# Sequence changes at a two-helix interface on a DUF5063 domain

## The site and the starting contacts

The target is a DUF5063 domain-containing protein from Bacillaceae, and its binding site poses a mixed chemical problem. Exposed aromatic and aliphatic side chains ask for greasy cover, while acidic groups, histidines and open backbone positions lie close by and ask for polar partners. A binder has to bury the first without stranding the second. The binder here is an 89-residue minibinder that meets the target with helix 1 and helix 4.

Target sequence: MESGEVMELAELAKKYCNLVESLASSNVLDELTNIASSLSELYSKVLKLPQVESDSTDIPEVTVSRPKLSFDKYECYWEIFEPYKLEEATCSSLSDDILDIYQDIKKGLLQYEGNEKGEAIWHWHFHFYTHWVNHVVDALHALHSIIQNHQFDVD

Starting binder sequence: SRRLREMQRGYKRILILVMRARVRPLTEEEMARIREILAELADDEFETGMEVKRLLNRYLNGGEVSLNEVIAALIFHIRYLNFQIRKAQ

This is the structural model for those sequences.
């Protein structure tokens, strides 16, 4: 992988983490477009990451702070676990999506800033496919619905 | 629940080992470790978990199962367990 691609992902990771950390002191509903844009950029960039090897046989447990966040009346939305199967929809938490993504991305970012770039790339790639990629897609669907319903509510 | 998280961790550990087969054959030690973790997951009765165990056993025994099928089944079940963990909260 070229170092430019990794640098770009690290910048996007910083942007997302900073945005999420700032949401605790801002009106979350004013930031919907910024959240959706940041998630879209992360999704696109991680899809292009090369697969790297790790010598680890286990996943280290690292604790990252979980900012307090709520989307009020938009907090619960309907999710189908697998779109190619006929399954009952369930109520999922938009704030959990945002924060689960944040914690996984932040763990990799801490490794990157600690000069462990190979482990950061591996961490982002592995957890993308096993965990946070679905949260990104589900959250984007929910966010799009909110944004589209308020697309023309400008004064 | 705690048991759902333990099961998910077990399948993630298996996936880490199985992913090594994309670039080189698994060692006997790696295959033995996978079998040990599978034994610890014997109480997993979810349909997707039983499918993972079936495919993985066939793969390890040289059956007609591609590596990609095993990886896909593992990822699917790990995602399913995450979904179950969130429902239990």

All structures and all shifts in binding described here are computed; none has been measured. Each variant is compared with the parent, meaning the best design so far.

## Helix 4 over Phe81, and the outer part of helix 1

The first variant combines Tyr80 to Phe with Phe83 to His, both on helix 4. In the starting design, Tyr80 packs against the target's Phe81, and Phe83 packs against the target's Phe81 and Thr90. After both substitutions, the binder is predicted to bind tighter, by a plain margin. Phe80 keeps its packing on Phe81. His83 keeps both of its neighbours and adds a hydrogen bond to the target's Glu79, a plausible source of the gain, since an imidazole can serve an acidic partner where a phenyl ring cannot. The pair is not separated here, so neither substitution earns the credit alone. Both enter the parent.

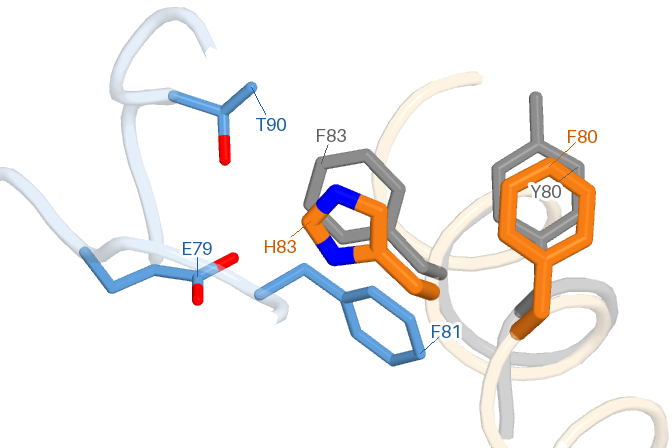
Close-up of Tyr80 to Phe and Phe83 to His, with the old side chains in gray, the new ones in orange and the target's Glu79, Phe81 and Thr90 in blue. Throughout, dashed lines are the polar contacts of just the one model drawn; only those that persist from model to model count as bonds in the text.

The next variant changes Met7 to Leu on helix 1, at a position with no steady contact to the target. Carrying Leu7, the binder is predicted to form an interaction about as strong as the parent's. Leu7 makes no steady contact either, and exchanging one greasy side chain for another of similar size away from the target would be expected to matter little. The parent keeps Met7.

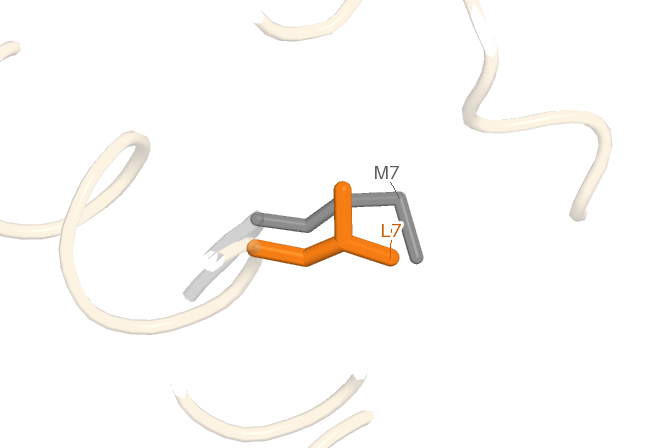
Close-up of Met7 to Leu, where no target residue is close enough to be drawn.

## Leu15 beside Phe126

Another variant pairs Leu15 to Lys on helix 1 with Arg79 to Leu on helix 4. In the parent, Leu15 packs on the target's Phe126, while Arg79 packs on the target's Phe81 and Asn134 and hydrogen-bonds to Asn134. The combination is predicted to be highly unfavorable for binding. The model does not settle on a placement for the variant, so its new contacts cannot be read. A charged lysine facing Phe126 is a likely problem, but the loss of Arg79 may contribute as well. The parent is unchanged.

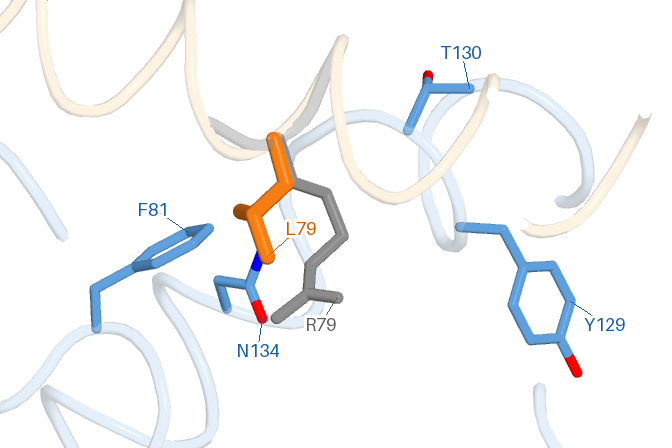
Close-up of Arg79 to Leu, laid onto the earlier design's pose, with the target's Phe81, Tyr129, Thr130 and Asn134.

Leu15 to Lys appears again, this time with Asn82 to His on helix 4. Leu15 still packs on the target's Phe126, and Asn82 only grazes the target's His131 and His135. The double mutant should bind the target far less avidly than the parent, according to the prediction. Again no reliable arrangement emerges from which to read contacts. Lysine at position 15 is common to both of these pairs, which makes its charge a suspect, though neither pair isolates it. The parent stands.

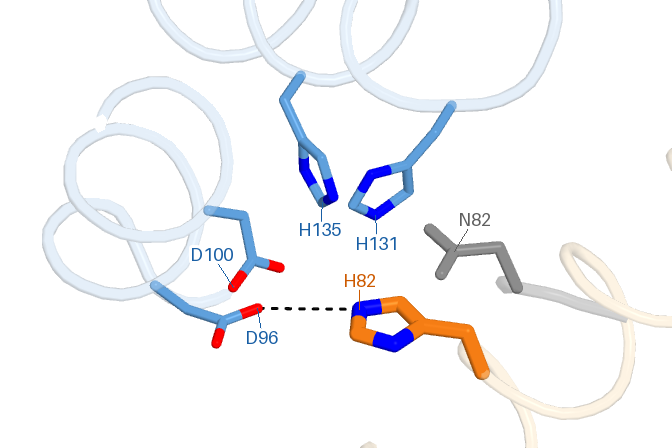
Close-up of Asn82 to His, with the target's Asp96, Asp100, His131 and His135.

A single substitution, Leu15 to Gln, then tests the same position with an uncharged polar side chain in place of the leucine that covers the target's Phe126. Computed for Leu15 to Gln: weaker binding to the target, by a plain margin. Gln15 still packs on Phe126. Elsewhere, Arg9 gains a salt bridge with the target's Asp58, but Arg22 loses its salt bridge with Glu53 and Val23 loses its packing there. The likely reason is that a polar amide is a poorer match than leucine for an aromatic ring. Leu15 remains in the parent.

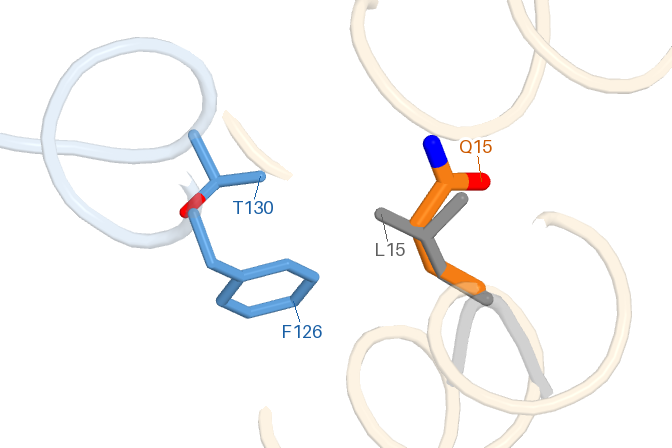
Close-up of Leu15 to Gln, with the target's Phe126 and Thr130.

## Position 79, between Phe81 and Asn134

Arg79 to Gln comes next, alone. The parent's Arg79 packs on the target's Phe81 and Asn134 and hydrogen-bonds to Asn134. Per the model, binding after this substitution moves plainly upward relative to the parent. Gln79 packs on Phe81, Thr130, His131 and Asn134, and its side chain hydrogen-bonds to the backbone of Tyr129. The shorter, uncharged amide probably suits this mixed surface better than arginine does, even though Arg22 gives up its salt bridge with the target's Glu53. Gln79 joins the parent.

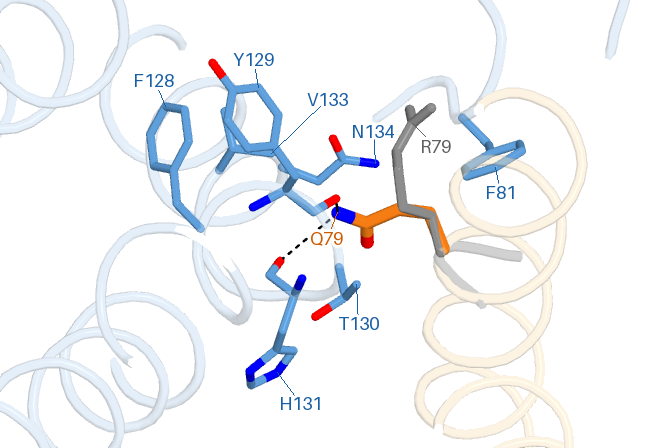
Close-up of Arg79 to Gln, with the target's Phe81, Phe128, Tyr129, Thr130, His131, Val133 and Asn134.

The following variant joins Gln79 to Met with Arg22 to Glu on helix 1. Gln79 has the contacts just described, and Arg22 hydrogen-bonds to the target's Gln51. After the two substitutions, the binder is predicted to bind more loosely, by a plain margin. Met79 retains all the packing but not the hydrogen bond to the backbone of Tyr129, and Glu22 has no steady contact with the target. Methionine cannot replace the amide's polar role, which may explain part of the loss; the share due to Glu22 is unknown. The parent keeps Arg22 and Gln79.

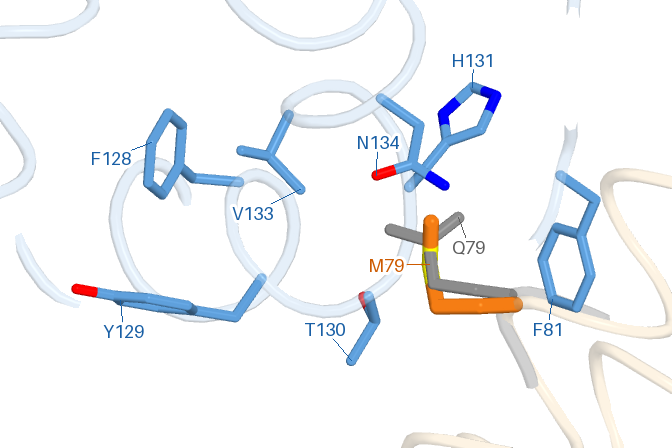
Close-up of Gln79 to Met, with the target's Phe81, Phe128, Tyr129, Thr130, His131, Val133 and Asn134.

Position 79 changes once more, Gln79 to Thr, together with Ile78 to His. Ile78 packs on the target's Thr130, beside the Gln79 contacts. Carrying His78 and Thr79, the binder is predicted to form a far weaker interaction with the target than the parent does. The model finds no dependable pose, so the new contacts stay unknown. Threonine is shorter than glutamine and lacks its amide, while histidine is more polar than isoleucine; either change could hurt, and the pair does not say which does. The parent is retained.

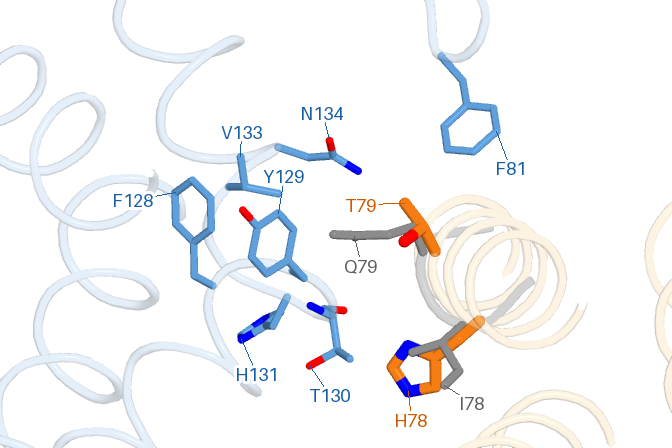
Close-up of Ile78 to His and Gln79 to Thr, with the target's Phe81, Phe128, Tyr129, Thr130, His131, Val133 and Asn134.

## Thr90 and Tyr129 under helix 4

A further variant combines Met19 to Asn on helix 1 with Lys87 to Thr near the end of helix 4. Met19 lightly brushes the target's Gln51 and Phe126, and Lys87 packs on the target's Thr90. Together the substitutions are predicted to be neutral for binding. Asn19 makes only slight contact with the target's Glu53, and Thr87 still packs on Thr90. With one contact weak throughout and the other preserved, little change is unsurprising. Met19 and Lys87 stay.

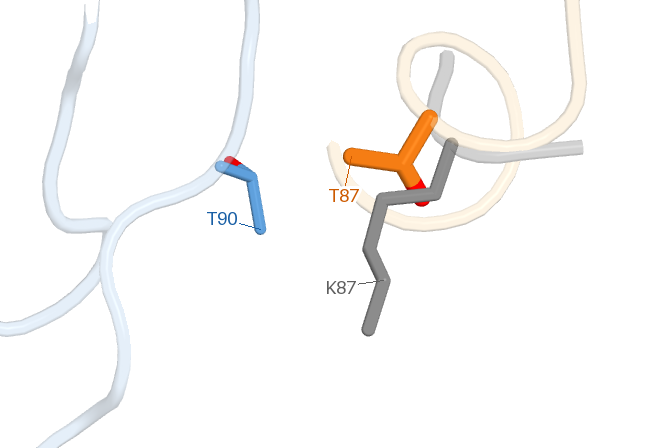
Close-up of Lys87 to Thr, with the target's Thr90.

Ile75 to Trp, on helix 4, replaces a side chain that packs on the target's Tyr129. The Trp75 mutant should bind the target far less avidly than the parent, the model indicates. Trp75 hydrogen-bonds to the backbone of Tyr129 in place of that packing. Gln79 gains a hydrogen bond to the target's Asn134 but stops packing on Thr130, and Val23 leaves Glu53. Tryptophan's bulk may disturb the fit, although these contacts alone do not account for so large a drop. Ile75 remains.

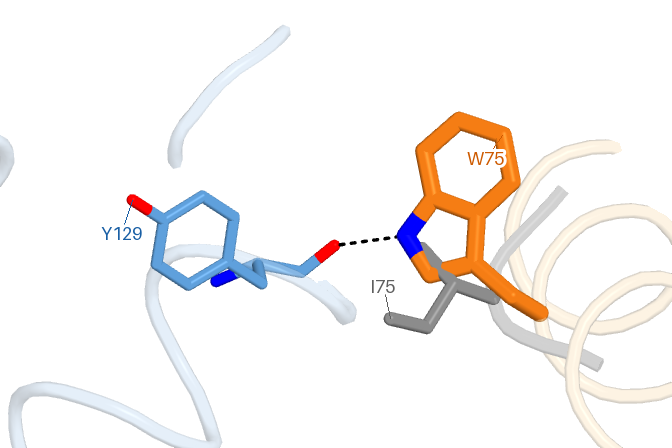
Close-up of Ile75 to Trp, with the target's Tyr129.

## Helix 1 and the acidic rim

Leu15 to Gln returns in combination with Arg22 to Glu. In the parent, Leu15 packs on the target's Phe126 and Arg22 hydrogen-bonds to the target's Gln51. Computed for the pair: much weaker binding to the target. No trustworthy placement is available to show new contacts. Gln15 alone was already predicted to be unfavorable in an earlier parent, and a negative charge at position 22 may add to the harm, because the target's Glu53 lies nearby. The parent does not change.

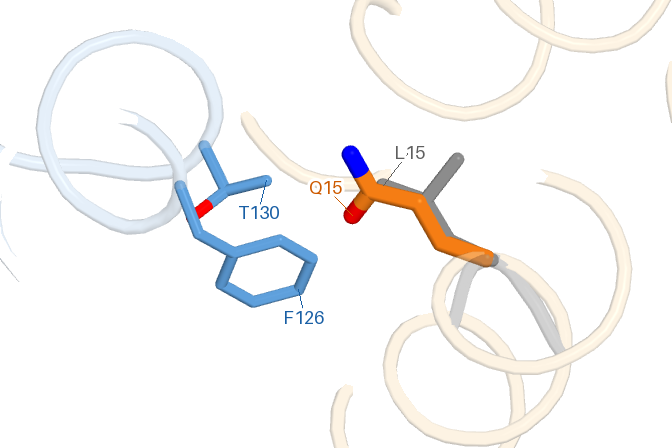
Close-up of Leu15 to Gln, laid onto the earlier design's pose, with the target's Phe126 and Thr130.

The next variant couples Ile16 to Tyr on helix 1 with Arg86 to Leu on helix 4. Ile16 packs on the target's Ile59, Trp122 and Phe126. Arg86 forms salt bridges with the target's Asp97 and Asp138, hydrogen-bonds to Ser92 and packs on His135. Per the model, binding after this double change moves far downward relative to the parent. Tyr16 packs on Thr57 and Trp122 and hydrogen-bonds to the backbone of Ser56, while Leu86 merely grazes His135. Leucine cannot pair with the acids, a likely cost, but the effect of Tyr16 is not separated from it. Ile16 and Arg86 stay.

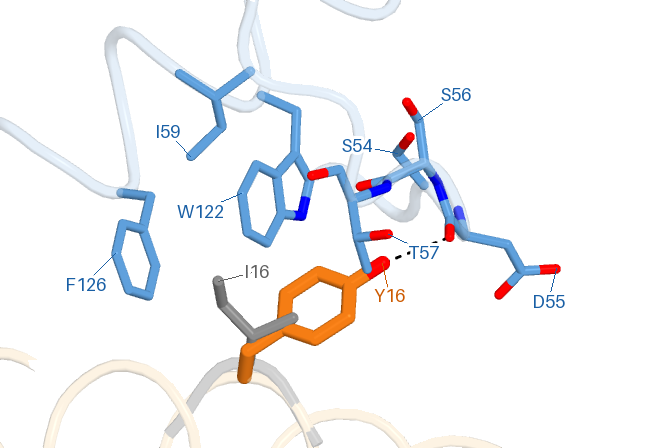
Close-up of Ile16 to Tyr, with the target's Ser54, Asp55, Ser56, Thr57, Ile59, Trp122 and Phe126.

## Ile59, Glu82 and the loop before helix 4

Arg9 to Tyr on helix 1 and Phe76 to Tyr on helix 4 are made together. Arg9 has no steady contact in the parent, and Phe76 packs on the target's Phe81. With both substitutions in place, tighter binding is predicted, by a plain margin. Tyr9 now packs on the target's Ile59, and Tyr76 keeps Phe81 while adding a hydrogen bond to Glu82. Aromatic cover and a hydroxyl near an acid both offer plausible help, but their shares are unresolved. Both tyrosines enter the parent.

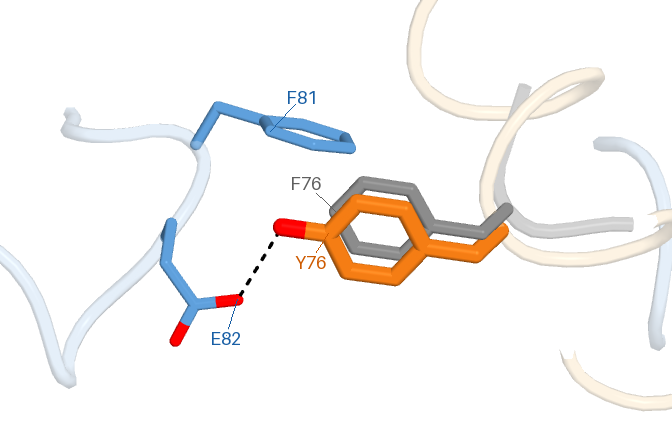
Close-up of Phe76 to Tyr, with the target's Phe81 and Glu82.

Ser66 to Asp, in a loop, accompanies Val70 to Ala on helix 4. Neither original residue steadily touches the target. Carrying both substitutions, the binder is predicted to form a plainly stronger interaction than the parent's. Asp66 and Ala70 make no steady target contact either, so the contacts do not explain the gain. Both substitutions are carried forward.

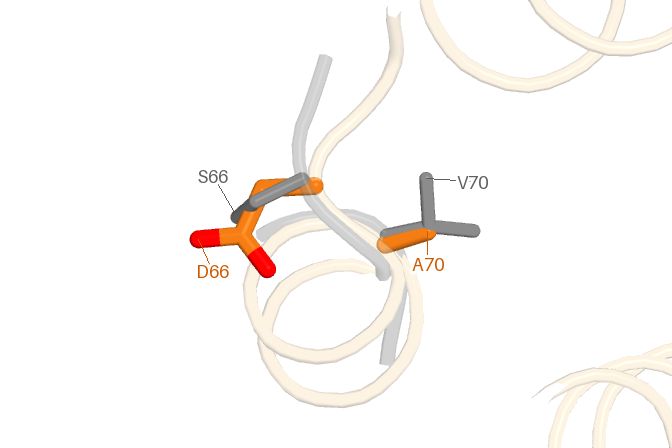
Close-up of Ser66 to Asp and Val70 to Ala, where no target residue is close enough to be drawn.

## Positions 9 and 80

Tyr9 to Ile and Phe80 to Ile are also made together. Tyr9 packs on the target's Ile59, and Phe80 packs on the target's Phe81. The pair is predicted to be unfavorable for binding, by a plain margin. Ile9 only skims the target's Glu61, whereas Ile80 still packs on Phe81. Gln79 also loses its contacts with Thr130 and His131. The smaller, non-aromatic side chain at position 9 probably covers Ile59 less well, though the pair leaves the blame shared. Both aromatic residues remain.

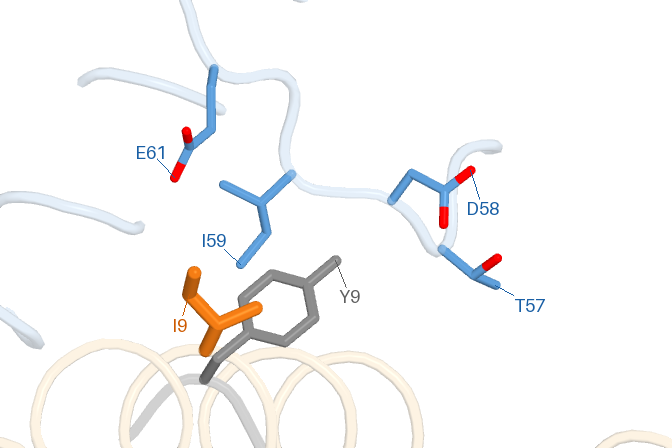
Close-up of Tyr9 to Ile, with the target's Thr57, Asp58, Ile59 and Glu61.

Phe80 to Tyr, made alone, restores the starting residue at a position that packs on the target's Phe81. The Tyr80 mutant should bind the target about as the parent does, by the same modelling. Tyr80 packs on Phe81 too, and His83 regains packing on Thr90. Either aromatic ring appears able to cover Phe81, with the extra hydroxyl making little difference. The parent keeps Phe80.

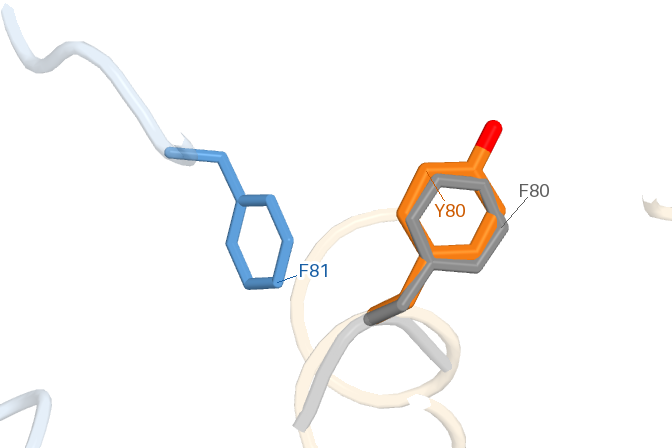
Close-up of Phe80 to Tyr, with the target's Phe81.

## The complete complex

The overall best design is therefore the parent that carries Tyr9, Asp66, Ala70, Tyr76, Gln79, Phe80 and His83. It is predicted to bind far more tightly than the starting design, and its modelled interface is confident.

Final binder sequence: SRRLREMQYGYKRILILVMRARVRPLTEEEMARIREILAELADDEFETGMEVKRLLNRYLNGGEVDLNEAIAALIYHIQFLNHQIRKAQ

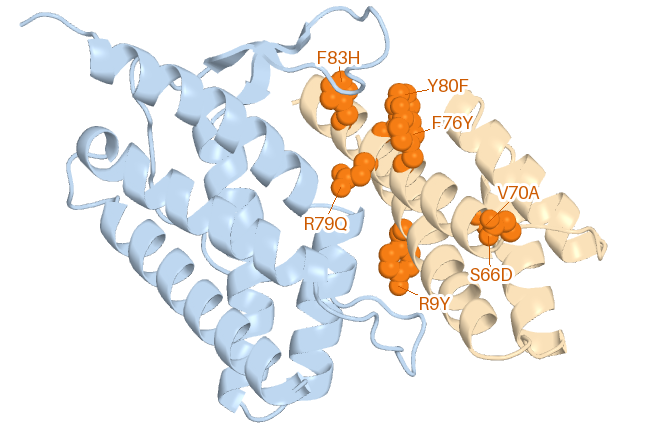
The whole final complex, with the target in pale blue, the binder in pale orange and the side chains that differ from the start as orange spheres.

## What this target wants from a binder

The predictions favor a greasy stretch on helix 1. Leu15 should stay aliphatic against the target's Phe126: glutamine alone weakens predicted binding, and lysine appears only in pairs that fare far worse. Ile16 covers Ile59, Trp122 and Phe126 and is best kept, though tyrosine there was tried only alongside the loss of Arg86. At position 9, tyrosine looks useful over Ile59, with support only from paired substitutions.

On helix 4, the predictions favor an aromatic side chain at position 80, where phenylalanine and tyrosine perform alike, and tyrosine at position 76, which reaches both Phe81 and Glu82. Position 79 wants glutamine, which combines packing with hydrogen bonding; its advantage over arginine is isolated, while methionine, threonine and leucine were seen only in weaker pairs. Histidine at position 83 can serve Glu79. Ile75 should not become tryptophan, and Ile78 is the safer choice facing Thr130.

Around the edge, positive charge suits the acidic rim: Arg86 pairs with Asp97 and Asp138, and Arg22 sits near Gln51 and Glu53. Replacing either with leucine or glutamate, respectively, occurs only in losing pairs, so caution is warranted about the size of each effect. Positions 19 and 87 seem more tolerant. The gain with Asp66 and Ala70 is a reminder that residues away from the target can matter for reasons the contacts do not reveal.